Mutating a nanobody against a Nostoc tetratricopeptide repeat protein

A surface that mixes tyrosines and leucines with asparagines, glutamates and exposed backbone poses a chemical problem: a binder must cover the nonpolar patches while replacing the hydrogen bonds that polar groups made with water. Here that surface belonged to a largely helical tetratricopeptide repeat protein from an unclassified Nostoc, and the binder was a 117-residue nanobody.

Target sequence: MAHNNLGNALYGQGKSEQAIAAYQRALQIDPNYAIAHNNLGKALYGQGKLEQVIAAYQRALQIDPNFASAHNNLGNTLYEQGKLEEAIAAYQRTLQIDPNNATAHNNLGLVLHGQGKLEEAIAAYQRTLQIDPNNATAHYNLGNALYEQGKVKEAIAAYQRTLQIDPNYANAHNNLGRVRYNQGKLEEAISAYQRAL

Starting nanobody: QVQLQESGGGLVQAGGSLRLSCKASGITLGIFKTTWYRQAPGKERELVALIYMFGGTNTVDSVKGRFTISRDNVQNTVYLEMNNLKPEDTAVYYCNARNHSRNKDYWGQGTQVTVSS

Co-folded model of the target and the binder:
Amino acid sequence: MAHNNLGNALYGQGKSEQAIAAYQRALQIDPNYAIAHNNLGKALYGQGKLEQVIAAYQRALQIDPNFASAHNNLGNTLYEQGKLEEAIAAYQRTLQIDPNNATAHNNLGLVLHGQGKLEEAIAAYQRTLQIDPNNATAHYNLGNALYEQGKVKEAIAAYQRTLQIDPNYANAHNNLGRVRYNQGKLEEAISAYQRAL
Amino acid sequence: QVQLQESGGGLVQAGGSLRLSCKASGITLGIFKTTWYRQAPGKERELVALIYMFGGTNTVDSVKGRFTISRDNVQNTVYLEMNNLKPEDTAVYYCNARNHSRNKDYWGQGTQVTVSS
Repeated sequence: MAHNNLGNALYGQGKSEQAIAAYQRALQIDPNYAIAHNNLGKALYGQGKLEQVIAAYQRALQIDPNFASAHNNLGNTLYEQGKLEEAIAAYQRTLQIDPNNATAHNNLGLVLHGQGKLEEAIAAYQRTLQIDPNNATAHYNLGNALYEQGKVKEAIAAYQRTLQIDPNYANAHNNLGRVRYNQGKLEEAISAYQRAL
Repeated sequence: QVQLQESGGGLVQAGGSLRLSCKASGITLGIFKTTWYRQAPGKERELVALIYMFGGTNTVDSVKGRFTISRDNVQNTVYLEMNNLKPEDTAVYYCNARNHSRNKDYWGQGTQVTVSS
């Protein structure tokens, strides 16, 4: 569908209003186009119109209940509304459809992590890394959760894996510095903080 | 301890551009909603733009099309790109970070933006 493809290009340029108009044109031609409803939801999400976003994703799911991306995107939107349990359920539905969805595992991990459910968050990040082992951000997230759990040696290893993948990962350098500072290893802390700059 | 440090403010002519930065330490902005506020002399602090944890953004109507918020999770920094600046944009700009699950707000000390006519 040419209007949907135009919307995707405009969305990629950050032109949310023009992207929305293009997706709406596609839906005038084919109201049962689940992909266009989902893409409309993504563009509306970019504008923070969360109720309209949810309506768009729900339309996509009415047309195609096995649309894994729409379930995941719904989960993100529900989280932003503070509906944490509903967000988790949406990510879990994503994973029922597509068990190897690294994005959904990572998003589930992030929400659980924010709730302080560290064991569950760690498990979700580890599943992300089983699917996508070179995901520097997932290694970094795992390191943070391990450190909060008191597993200092494992956290350091995760930050070091982050830096093996992306040596310029400022947050990983900073967090290694913080760990070294808390250990009383001030020279190592200073070196790490300087690399974070 | 947690710090949000704003930078990039200054004096600029009307029609000009500035880029504000909010760099965090002690928290990871990628798990926070980050909001730029501004406060003009004698006025209440008002929301300008926000970026959600999962990347959705919102800007208020008065700056729509002129201001863009973005986040760099690797650098742990949130930006406010301000284009076509107007004298009414003159204010102290503050960065705020909030996490739904923890109900904690963190504030920066602010950076001055002055737009001359």

All structures and binding effects came from computation rather than experiment. Numbering runs sequentially along each chain and follows no antibody scheme. Each round mutated the running best, initially the starting nanobody, and was compared with it.

Round 1. Y52G removed a CDR2 side chain that lay against target L50 and E80. The variant underperformed in silico and was not kept. No reliable pose emerged, but glycine probably left that patch uncovered and made the loop more flexible.

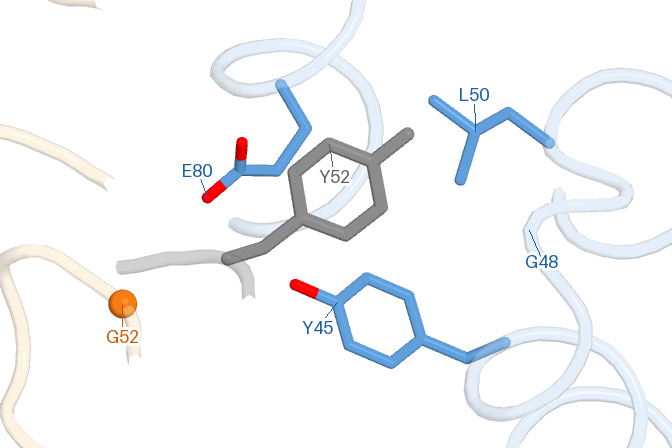
Y52G beside target Y45, G48, L50 and E80, with the old side chain gray, the new one orange and target residues blue. These views use one predicted model apiece and draw its polar contacts as dashes; the discussion ignores those that don't recur across predictions.

Round 2. T57I in CDR2 was paired with S101P in CDR3. T57 had hydrogen-bonded to the backbone of target G46 and G48, while S101 rested on target G114 and Q115. Predicted affinity was lower, and the binding mode was uncertain. Isoleucine lacks threonine's hydroxyl and proline restricts the backbone, so either could have been responsible.

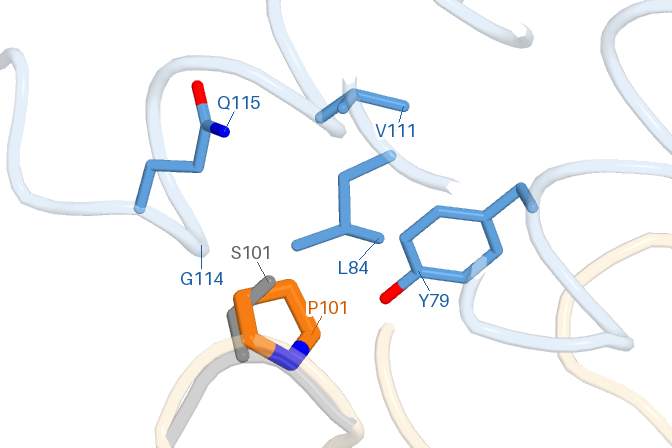
S101P near target Y79, L84, G114 and Q115.

Round 3. T28L, Y52K and N58T came together. T28 in CDR1 had packed against and hydrogen-bonded to target Y140; in CDR2, Y52 covered target L50 and E80, and N58 met target Q47. The set was predicted to be strongly deleterious. Without a dependable pose, the loss of a hydroxyl and an aromatic ring offered only a plausible explanation.

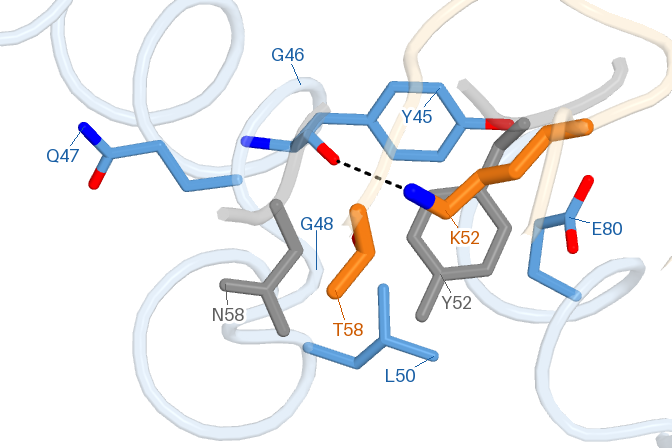
Y52K and N58T near target Q47, L50 and E80.

Round 4. G26V, Y52H and F54Y altered a CDR1 glycine that grazed target R178 and both CDR2 aromatics. Y52 sat on target L50 and E80; F54 lay among target N76, Y79 and N107, its backbone hydrogen-bonded to E80. The variant was expected to be a weaker binder and could not be placed reliably. Both rings became more polar, which may have suited their surroundings less well.

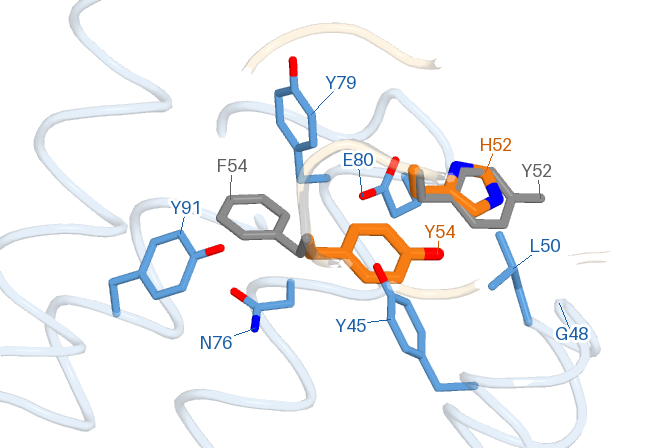
F54Y and Y52H overlaid on the earlier pose, near target L50, N76, Y79 and E80.

Round 5. H100S and S101M changed neighbours in CDR3. H100 had contacted target Y79, E80 and G82, hydrogen-bonding to the E80 backbone, and S101 had touched target G114 and Q115. The pair underperformed in silico, leaving the geometry unresolved. Serine may have been too short to replace histidine, or methionine too long for its space.

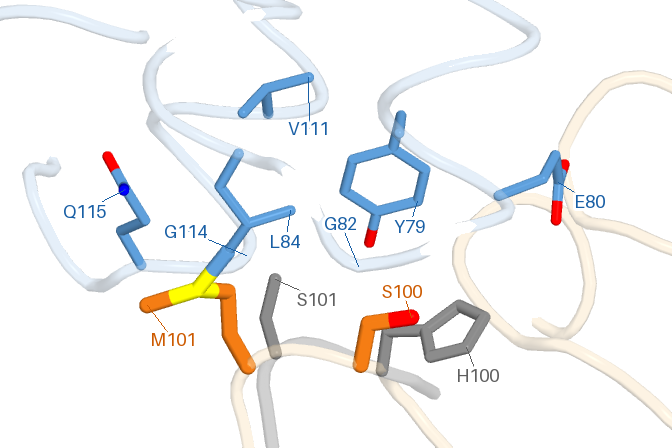
S101M and H100S near target Y79, E80, G82, G114 and Q115.

Round 6. Y52H and F54Q replaced the rings lying on target L50 and E80 and on target N76, Y79 and N107, respectively. Predicted affinity was much lower. No trustworthy complex was obtained, though a flexible, polar glutamine would probably reproduce little of phenylalanine's flat contact surface.

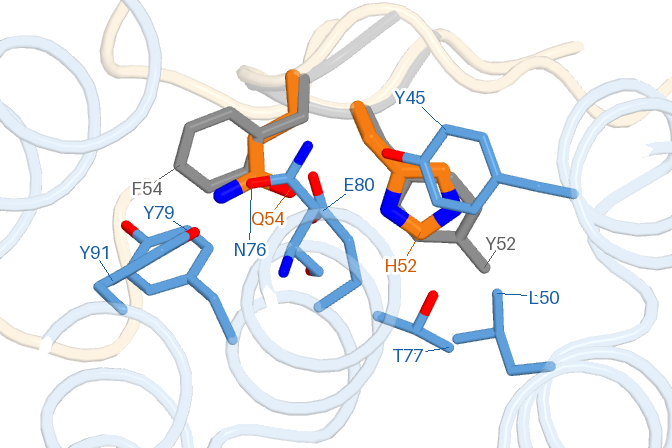
F54Q and Y52H overlaid on the earlier pose, near target L50, N76, Y79 and E80.

Round 7. Y52F, F54Y and G55F swapped the same two aromatics, which flanked target E80, and added a ring where glycine had brushed target Y45. The variant underperformed badly in silico and had no convincing pose. A bulky residue at 55 may have distorted the CDR2 turn, but the moved hydroxyl could also have mattered.

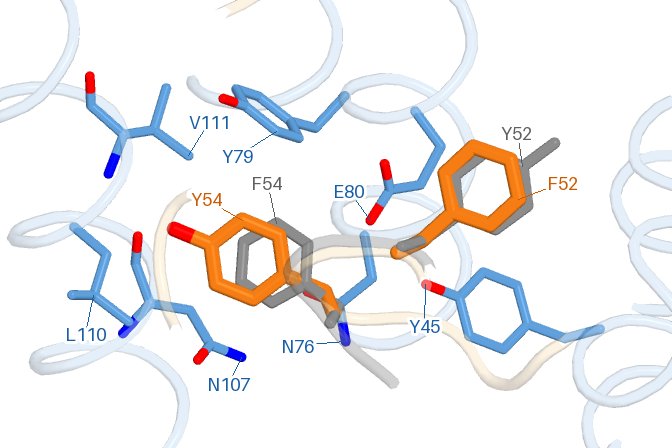
F54Y and Y52F overlaid on the earlier pose, near target Y45, N76, Y79 and E80.

Round 8. I31Y enlarged a CDR1 residue that only skimmed target Y79 and L110, while F54L replaced the ring beside target N76, Y79 and N107. Together they were predicted to be deleterious. The pose was uncertain, and this round alone could not separate their effects.

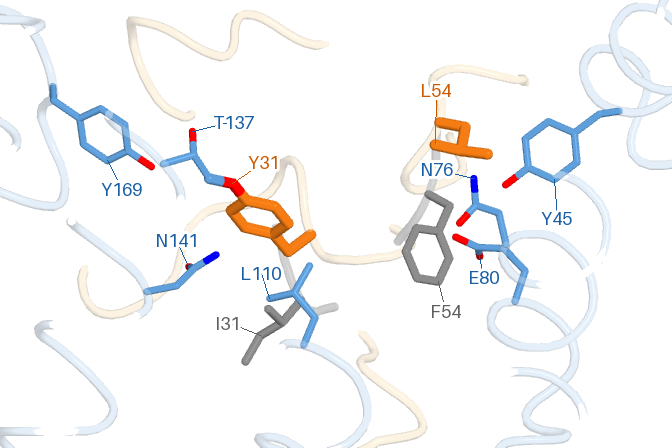
F54L and I31Y near target N76, E80, L110 and N141.

Round 9. F54T alone put a small, branched residue in place of the ring against target N76, Y79 and N107. This was expected to be a far weaker binder. Its contacts could not be established, but threonine probably left much of the ring's space empty.

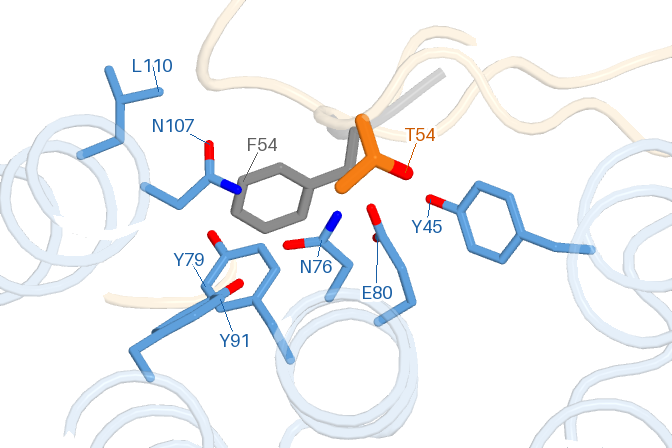
F54T overlaid on the earlier pose, near target N76, Y79, E80 and N107.

Round 10. F54L, now by itself, offered a nonpolar replacement at the same site by target N76, Y79 and N107. Predicted affinity was again much lower, with no reliable pose. Hydrophobicity apparently did not suffice without the ring's size and shape. The milder loss in round 8 suggested that I31Y had partly compensated.

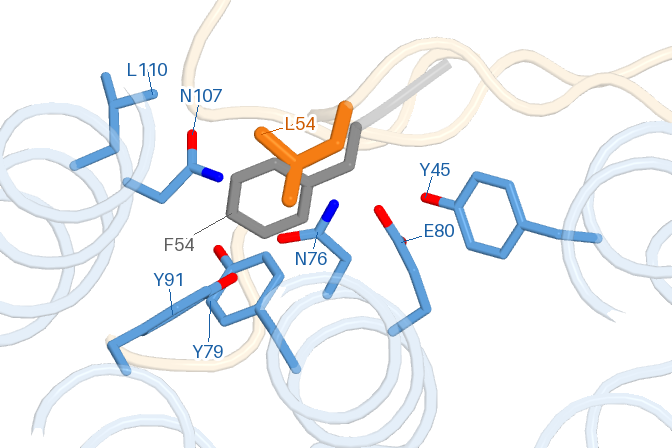
F54L near target N76, Y79, E80 and N107.

Round 11. Y52W, F54K and G56L changed both aromatics around target E80 and a glycine whose backbone hydrogen-bonded to target Y45. The combination was predicted to be highly deleterious, and its placement was unclear. Losing F54 could have been enough, although added bulk at 52 or 56 might have contributed.

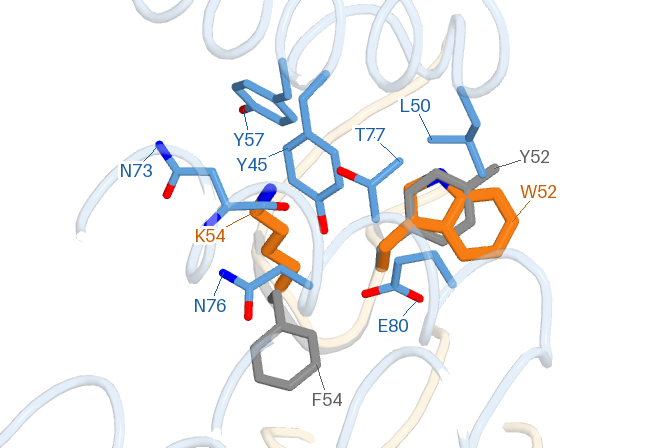
F54K and Y52W overlaid on the earlier pose, near target Y45, L50, N76 and E80.

Round 12. N99H, H100Q and S101A rewrote a stretch of CDR3. N99 had lightly touched target Y79 and G114, H100 had engaged target Y79, E80 and G82, and S101 had met target G114 and Q115. The variant outperformed the start in silico and became the running best. H99 remained peripheral, Q100 kept the Y79 contact and the hydrogen bond to the E80 backbone, and A101 settled against target L84 and G114. Elsewhere, the backbones of F54 and G55 gained hydrogen bonds to target Y45, and T28 reached target N171, while V74 left target Y169. A better-seated loop was plausible, but no single mutation could be credited.

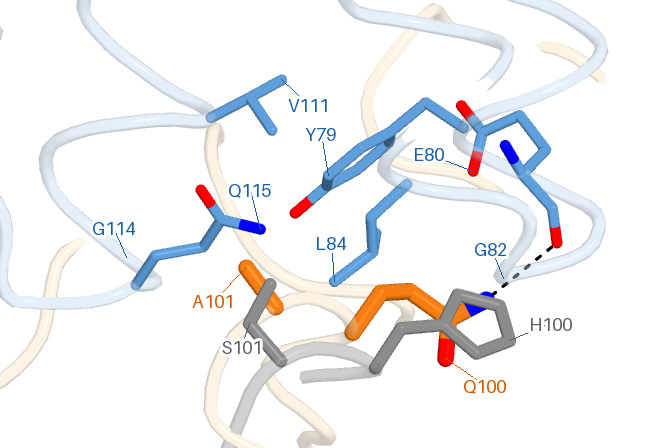
H100Q and S101A near target Y79, E80, L84 and G114.

Round 13. I31Y returned alone, replacing the isoleucine at the edge of target Y79 and L110. It was predicted to be beneficial and was carried forward. Y31 packed against target L110, H113 and N141 and hydrogen-bonded to N141 and N144. Tyrosine probably suited this mixed patch by offering both a ring and a hydroxyl. Binder V74 and R102 also gained hydrogen bonds to the backbone of target A170 and G114, respectively. The gain came despite F54 losing its Y45 bond and E80 packing, T28 leaving N171, and binder K64 approaching the like-charged target K49.

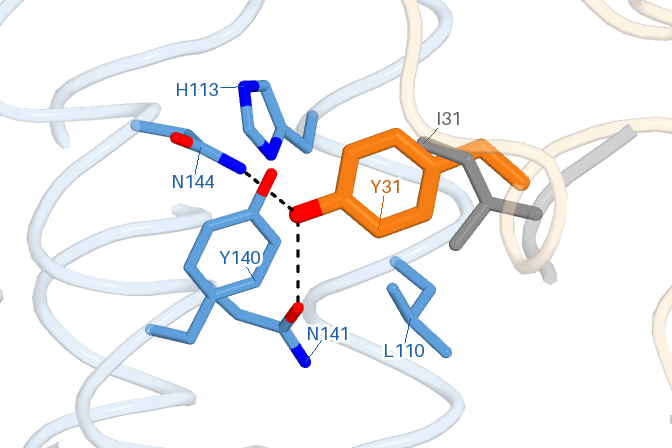
I31Y near target L110, H113, N141 and N144.

Round 14. R98F and N103K changed CDR3 residues that had no stable contact with the target. Predicted affinity was higher, and both joined the running best. F98 still made no steady contact, and K103 merely grazed target G82. Nearby, Q100 packed against G82, and A101 lost its contact with target L84 while its backbone hydrogen-bonded to target Y79. Direct contacts did not explain the gain, which may have reflected a shift in loop shape.

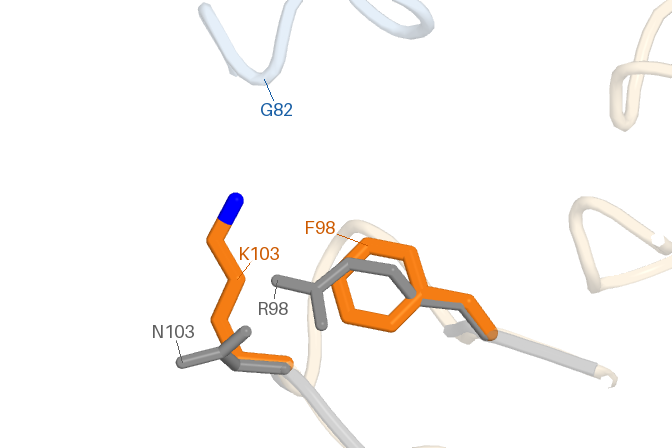
N103K and R98F, with target G82.

Round 15. G26A and G56T added side chains to glycines that had brushed target N174 and R178, and target Y45 and G46, respectively. The variant was expected to be a weaker binder and was dropped. A26 made no steady contact. T56 packed against Y45, and Y31 against target H113, but T57 lost its hydrogen bonds to the backbone of target G46 and G48. The new packing may have cost CDR2 its close backbone fit.

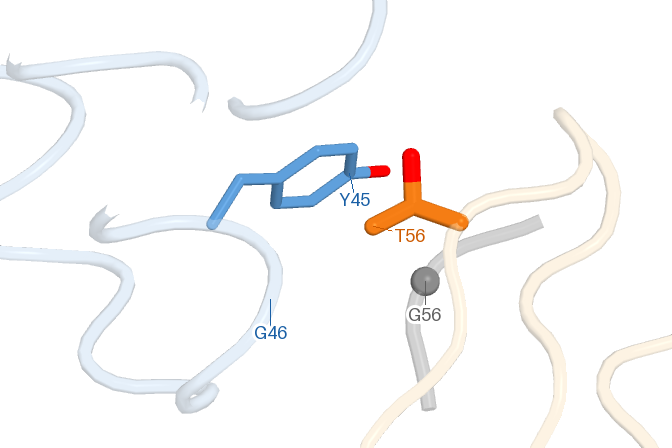
G56T beside target Y45 and G46.

Round 16. I27P in CDR1 and G55A in CDR2 replaced residues in light contact with target N171 and Y45, respectively. The pair fell far short of the running best in silico. P27 lost its contact and A55 added little. T28 traded its hydrogen bond to target Y140 for one to N171, and F54 regained packing on target E80. These modest shifts hardly explained the size of the loss, so backbone strain in either loop remained a possibility.

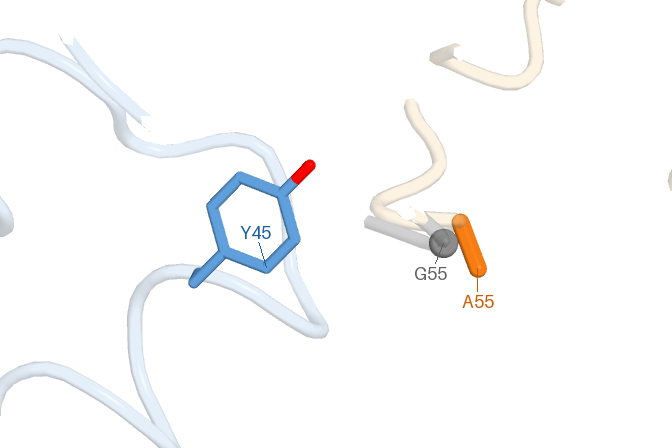
G55A beside target Y45.

Round 17. Y52V shortened the side chain covering target L50 and E80. Predicted affinity was lower. V52 still met E80 but no longer reached L50, and binder M53 lost its packing on target L110. As with glycine, a smaller residue seemed unable to span the patch.

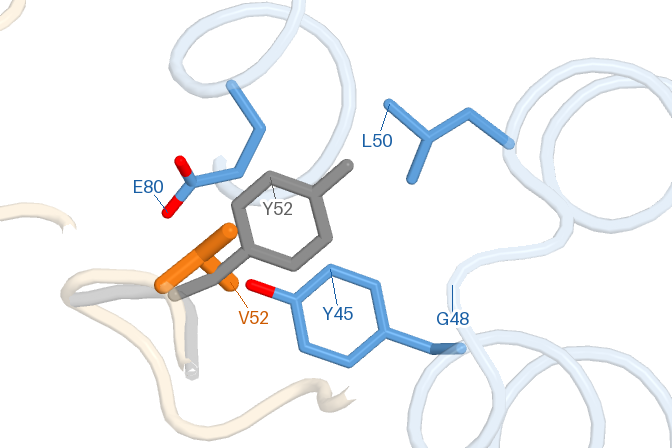
Y52V near target Y45, G48, L50 and E80.

Round 18. Y52N, F54E and K103H replaced the ring on target L50 and E80, the ring among target Y45, N76, Y79 and N107, and the lysine grazing target G82. The set was predicted to be severely deleterious and gave no credible pose. Removing both rings and placing a negative charge near target E80 were likely causes.

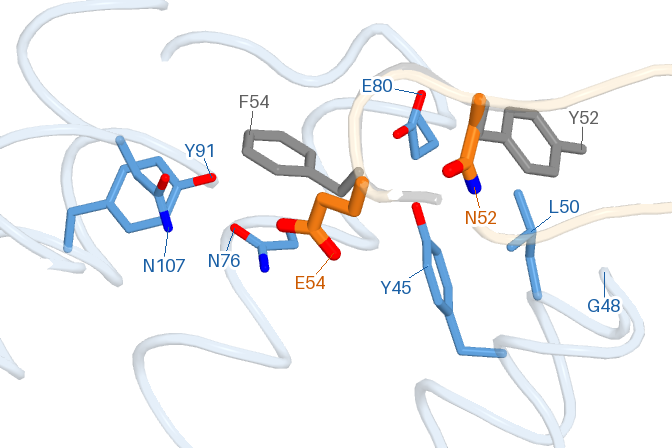
F54E and Y52N overlaid on the earlier pose, near target Y45, L50, N76 and E80.

The best design overall came from round 14 and carried I31Y, R98F, N99H, H100Q, S101A and N103K. It far outperformed the start in silico, with a confidently modelled interface.

Final nanobody: QVQLQESGGGLVQAGGSLRLSCKASGITLGYFKTTWYRQAPGKERELVALIYMFGGTNTVDSVKGRFTISRDNVQNTVYLEMNNLKPEDTAVYYCNAFHQARKKDYWGQGTQVTVSS

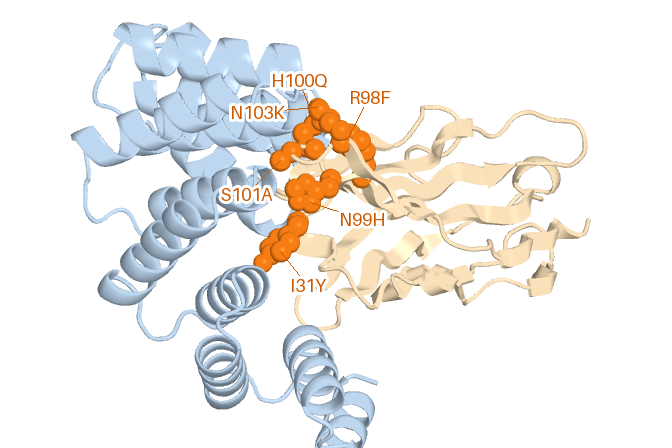
The final complex, with the target pale blue, the binder pale orange and side chains that differ from the start as orange spheres.

For this target, the predictions favored a CDR2 built around Y52, M53 and F54, covering target Y45, L50, Y79, E80 and L110, with T57 bonded to the backbone of target G46 and G48. In CDR1, they favored tyrosine at 31, pairing nonpolar contact at target L110 with hydrogen bonds to N141 and N144, and retained T28 against target Y140.

In CDR3, the favored combination placed a polar glutamine at 100 near the target E80 backbone and a small alanine at 101 against target G114, while R102 formed a salt bridge with target E148. Framework K64, V74 and N76 completed the modelled interface at target E17, A170 and N171, although these positions were never varied.

The predictions argued against shrinking position 52 and, most strongly, against replacing F54: every variant that changed it underperformed. They also favored keeping the glycines at 26, 55 and 56 and avoiding proline at 27 or 101, though that evidence came only from combined mutations.